Substitutions in a minibinder directed against an OmpA family protein

The target was an OmpA family protein from Pasteurellaceae.

Target sequence: MKKLLLSSIVILLTACTSNVYRNVSCAKCGAVAEEINLSADALFKFDKYKLKDLLSEGRVTLDELSEKLISGYTQVQAIELIGHTDRLGNKTYNERLGLNRAKTVRSYLLSHGVDADISVDSKGETEPVTNGCHNLKSPKETRDGRSMSRASDKLRACLQPDRRVVVKVYGIKKVQECKKPNNN

Starting binder sequence: VDGRLIELTPKESFELLLELRERYARLVARNGGKVSPKRREAFRAFIAALLEAAREYLEEKRAQ

All structures and effects described here came from computation, and none was measured in an experiment.

The first mutant carried lysine in place of the binder's Leu16 and was predicted to bind more weakly than the starting design. Leu16, in the first helix, had packed against the target's Tyr170, whereas the mutant could not be placed reliably on the target. A charged side chain was probably a poor substitute for leucine against an aromatic ring.

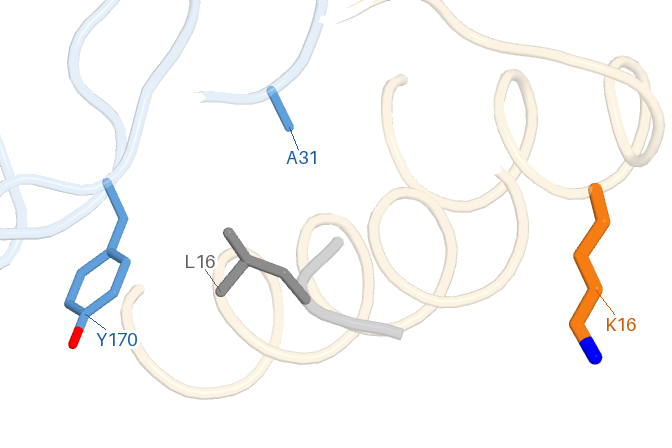
Lysine in place of Leu16 near the target's Ala31 and Tyr170, overlaid on the earlier pose, with the old side chain gray, the new one orange and target residues blue. Here and below, any dashes link polar atoms that lie close in one sampled model; some don't hold up in repeat predictions, and the text doesn't count them.

Valine in place of Ile6, in the binder's N-terminal loop, left predicted binding essentially unchanged. Both residues formed a backbone-to-backbone hydrogen bond with the target's strand residue Ala33 and packed against it. Either β-branched side chain evidently suited this pairing, and isoleucine was retained.

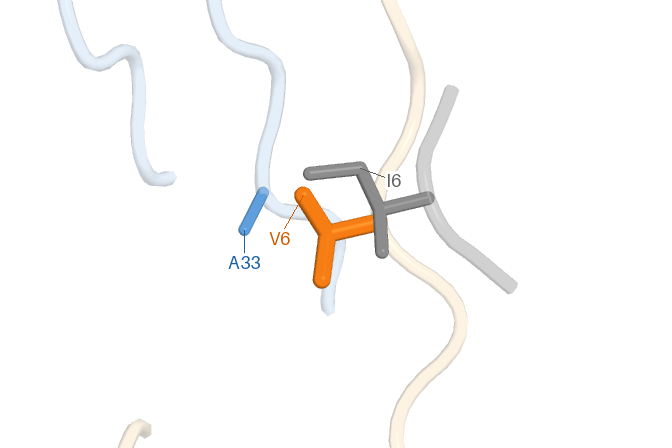
Valine in place of Ile6, beside the target's Ala33.

With lysine in place of Ile6 and glutamine in place of Glu56, the binder was predicted to bind far more weakly. No dependable binding position emerged. Glu56, in the second helix, had made no lasting target contact, so disruption of the pairing with the target's Ala33 was the likelier cause, although the substitutions were not separated.

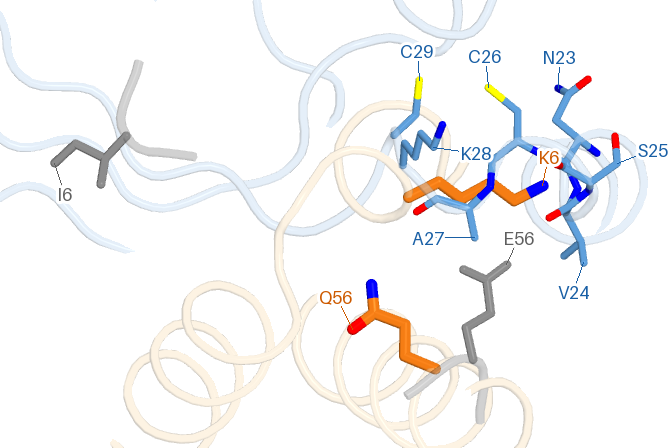
Lysine in place of Ile6 and glutamine in place of Glu56, overlaid on the earlier pose, with target residues Asn23 to Cys29.

Aspartate in place of the loop residue Leu8 gave a mutant predicted to bind much more weakly. Leucine had only grazed the target's Ala31 and Ala33, yet without it the complex became uncertain. A carboxylate may have been costly beside these nonpolar residues, which offered no compensating charge.

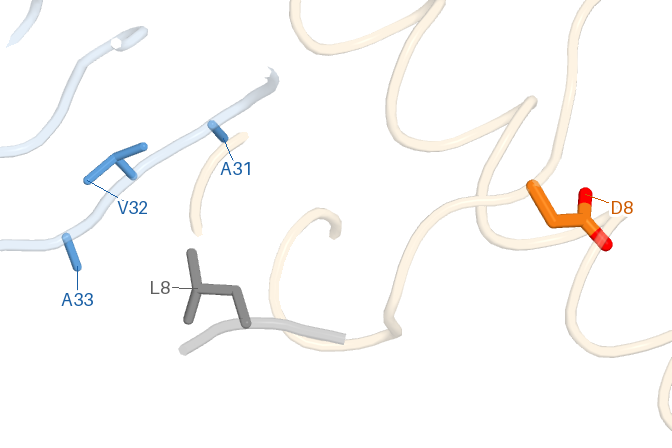
Aspartate in place of Leu8, overlaid on the earlier pose near the target's Ala31, Val32 and Ala33.

The next mutant, with leucine in place of Arg23 and asparagine in place of Arg55, was predicted to bind far more weakly. Arg23 had formed salt bridges from the first helix to the target's Glu80 and Asp117, while Arg55 had no regular partner on the target. The new complex could not be modelled with confidence. Leucine's inability to pair with the acidic residues offered a plausible explanation, though an effect of Asn55 could not be excluded.

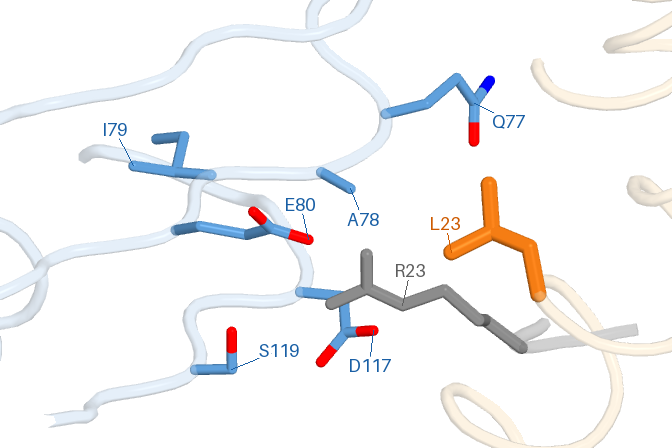
Leucine in place of Arg23, overlaid on the earlier pose near target residues including Glu80, Asp117 and Ser119.

Glycine in place of Ser13, together with tyrosine in place of Leu20, was predicted to make the design bind more weakly. Both positions lay in the first helix, where Ser13 had brushed the target's Ala31 and Leu20 had rested on its Gln77 and Tyr170. The mutant's placement was unresolved. Glycine could have loosened the helix, or the rigid tyrosine ring could have fitted poorly.

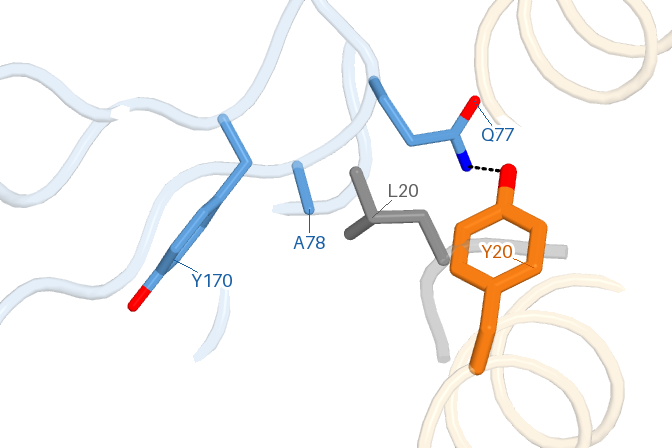
Tyrosine in place of Leu20, near the target's Gln77, Ala78 and Tyr170.

Given tyrosine in place of Arg44 and phenylalanine in place of Glu56, the binder was predicted to bind more weakly. Neither original residue, both in the second helix, had consistently touched the target, and the mutant yielded no trustworthy complex. The contacts therefore did not explain the result.

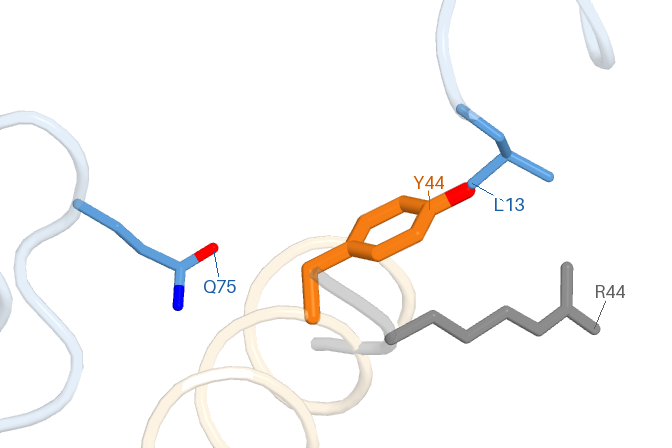
Tyrosine in place of Arg44, overlaid on the earlier pose with the target's Leu13 and Gln75.

A mutant with lysine in place of both Arg21 and Glu41 was predicted to bind more tightly, and it became the best design so far. Neither helical position engaged the target steadily before or after. Elsewhere, however, the binder's Leu8 now packed on the target's Ala31, while its Ser36 and Arg39 gained hydrogen bonds to the target's Asp115 and Val76 backbone, respectively. The benefit appeared indirect and could not be assigned to either lysine alone.

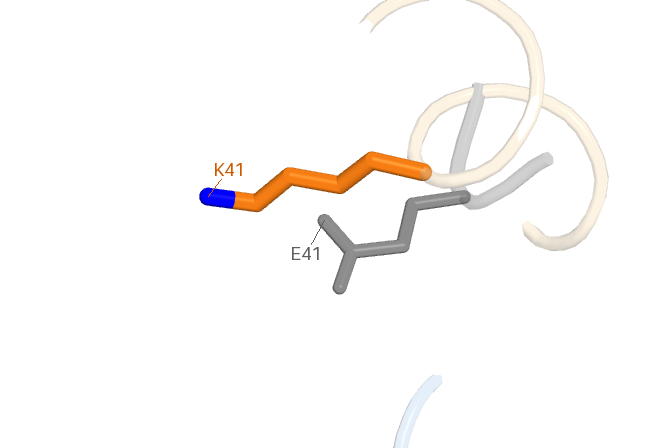
Lysine in place of Glu41, with the old binder overlaid on the new pose and no target residue near enough to be drawn.

Alanine in place of Gly3 was predicted to make this design bind much more weakly. The loop glycine had hydrogen-bonded through its backbone to the target's Glu34, whereas alanine merely packed against Glu34 and Ile36. The binder's Arg39 also lost its bond to the target's Val76, and its Ala49 left the target's Cys29. Glycine may have permitted a loop conformation that even a methyl group hindered.

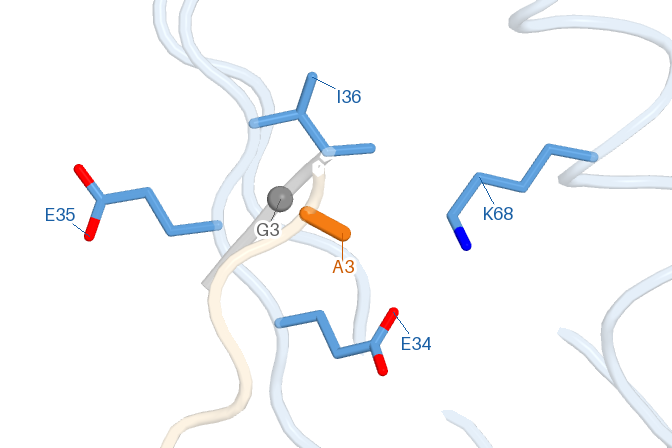
Alanine in place of Gly3, with the target's Glu34, Glu35, Ile36 and Lys68.

When isoleucine was put in place of Phe14 and tyrosine in place of Leu51, the mutant was predicted to bind more weakly. Phe14 had packed on the target's Leu6, and Leu51 had lightly touched its Ile9 and Leu13, but neither replacement maintained contact. The binder shifted, with Leu8 and Leu17 leaving the target's Ala31, Leu20 leaving its Tyr170, and Glu19 approaching its like-charged Glu80. These changes apparently outweighed new contacts from the binder's Leu5 and Arg23.

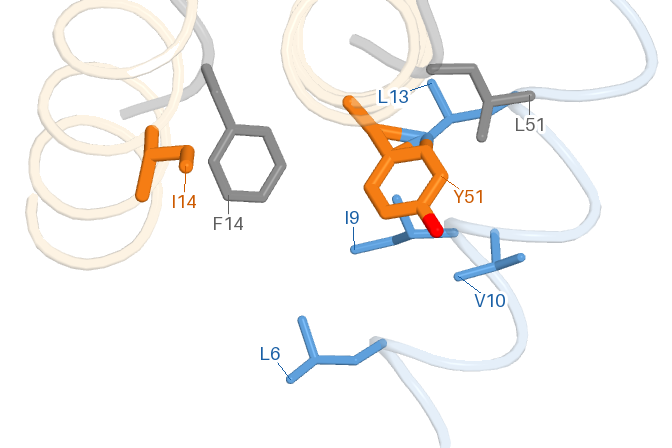
Isoleucine in place of Phe14 and tyrosine in place of Leu51, with the target's Leu6, Ile9, Val10 and Leu13.

Phenylalanine in place of Leu50, in the second helix, produced a design predicted to bind more weakly. Neither side chain held a steady target contact, but the binder moved. Its Arg23 gained a hydrogen bond to the target's Ile79 backbone, while Ser36 and Arg39 lost theirs to the target's Asp115, Val76 and Gln77. The larger ring may have disturbed the packing of the binder's own helices.

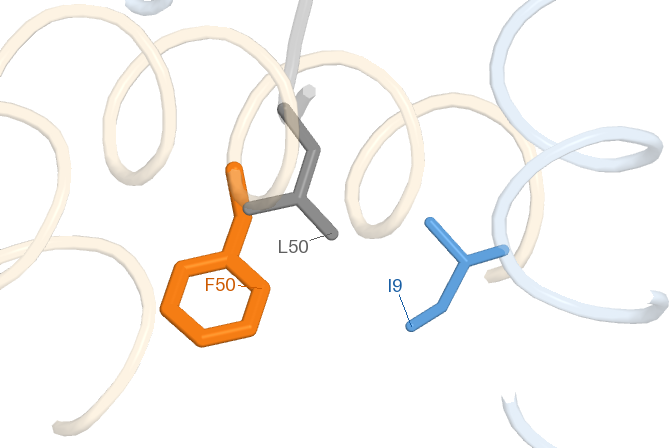
Phenylalanine in place of Leu50, with the target's Ile9.

The mutant bearing methionine in place of Leu20 was predicted to bind far more tightly and was carried forward. Leucine had packed on the target's Gln77 and Tyr170, and methionine kept Tyr170 while exchanging Gln77 for Ala78. In the adjusted complex, the binder's Leu5, Ile6 and Phe43 gained packing on the target's Ala31, Glu35 and Gln77, respectively, although Leu8, Leu17 and Ser36 lost contacts. A flexible, unbranched side chain probably settled against these strands more readily than leucine or the tyrosine tried earlier.

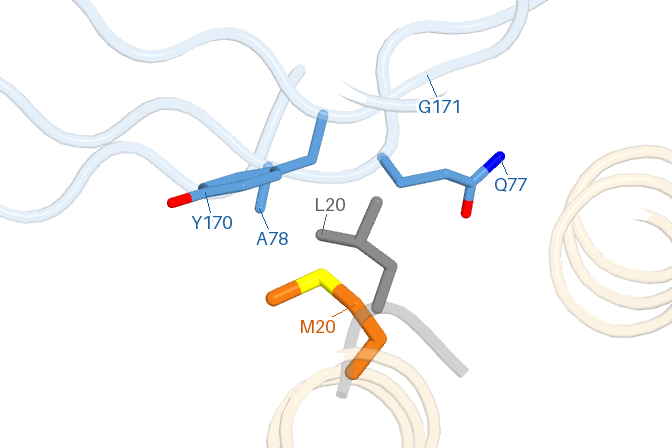
Methionine in place of Leu20, with the target's Gln77, Ala78, Tyr170 and Gly171.

With tyrosine in place of Phe46, in the second helix, the design was predicted to bind more tightly, making this the best design so far. Phenylalanine had packed on the target's Val32, Gln77, Tyr170, Gly171 and Ile172. Tyrosine kept Gln77, Tyr170 and Gly171, reached Ala31, and hydrogen-bonded to the backbone of Val32. As the binder shifted, its Arg23 gained bonds to the backbone of the target's Ile79 and Asp117, while Phe43 and Leu50 lost packing. The hydroxyl probably supplied a polar anchor without sacrificing the aromatic ring.

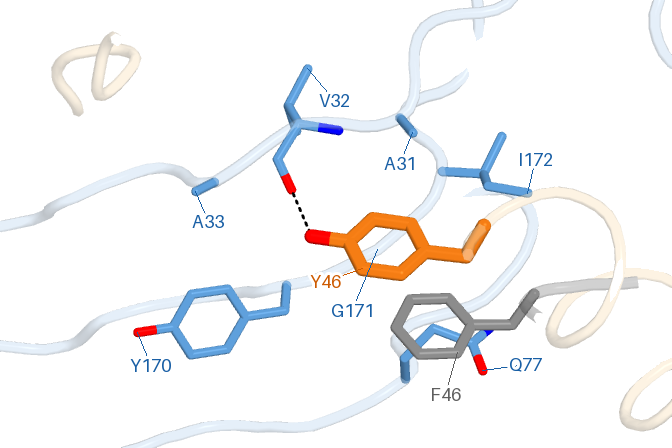
Tyrosine in place of Phe46, among target residues including Ala31, Val32, Gln77 and Tyr170.

Tryptophan in place of Tyr46 gave a mutant predicted to bind far more weakly. The indole still packed on the target's Gln77, Tyr170 and Gly171 and also touched Ile172, but the binder moved, and both the Ala31 contact and the Val32 hydrogen bond disappeared. Extra bulk seemingly could not replace a well-positioned hydroxyl.

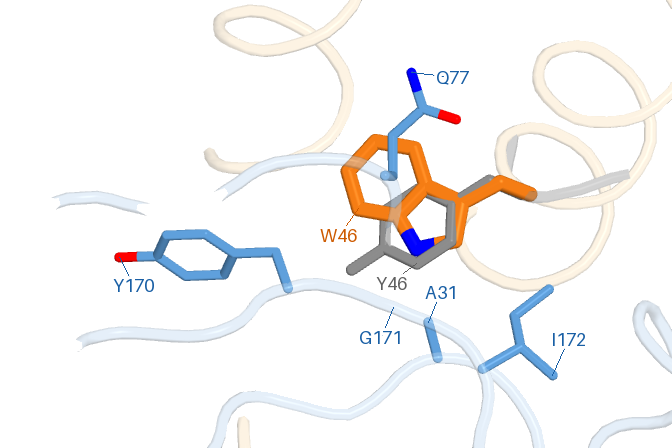
Tryptophan in place of Tyr46, with the old binder overlaid on the new pose near the target's Ala31, Gln77 and Tyr170 to Ile172.

Asparagine in place of Val1, combined with leucine in place of Tyr46, was predicted to make the design bind much more weakly. Valine had packed on the target's helical Thr61, Glu64 and Leu65, a region that asparagine only skimmed. Leucine retained much of the packing at position 46 but could not hydrogen-bond to the target's Val32. The binder shifted and, despite new contacts elsewhere, its Met20 left the target's Ala78. Either substitution could have been responsible.

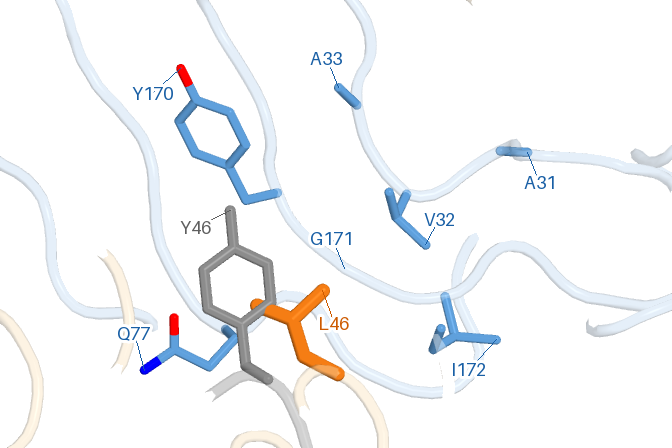
Leucine in place of Tyr46, among target residues including Val32, Gln77 and Tyr170.

The best design overall thus carried Met20, Lys21, Lys41 and Tyr46. Its interface was modelled with confidence, and it was predicted to bind far more tightly than the starting design.

Final binder sequence: VDGRLIELTPKESFELLLEMKERYARLVARNGGKVSPKRRKAFRAYIAALLEAAREYLEEKRAQ

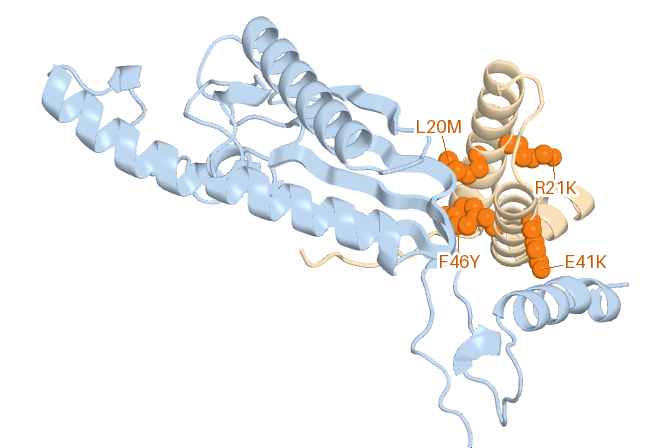
The final complex, with the target pale blue, the binder pale orange and the side chains that differed from the start as orange spheres.

Taken together, the predictions favored a binder whose N-terminal loop paired with the target strand from Ala33 to Glu35, with glycine at position 3, isoleucine or valine at 6 and leucine at 8, while Val1 lay against the neighboring target helix. Around the target's Tyr170, they favored leucine at binder position 16, flexible methionine at 20, and tyrosine at 46, whose hydroxyl could reach the target's Val32 backbone. The target's acidic Glu80, Asp115 and Asp117 were met by the binder's Arg23, Arg30 and Arg39, although only Arg23 was varied, and never alone. The predictions disfavored lysine at 16, aspartate at 8, alanine at 3 and tryptophan at 46, as well as the aromatic side chains introduced at second-helix positions with little or no target contact.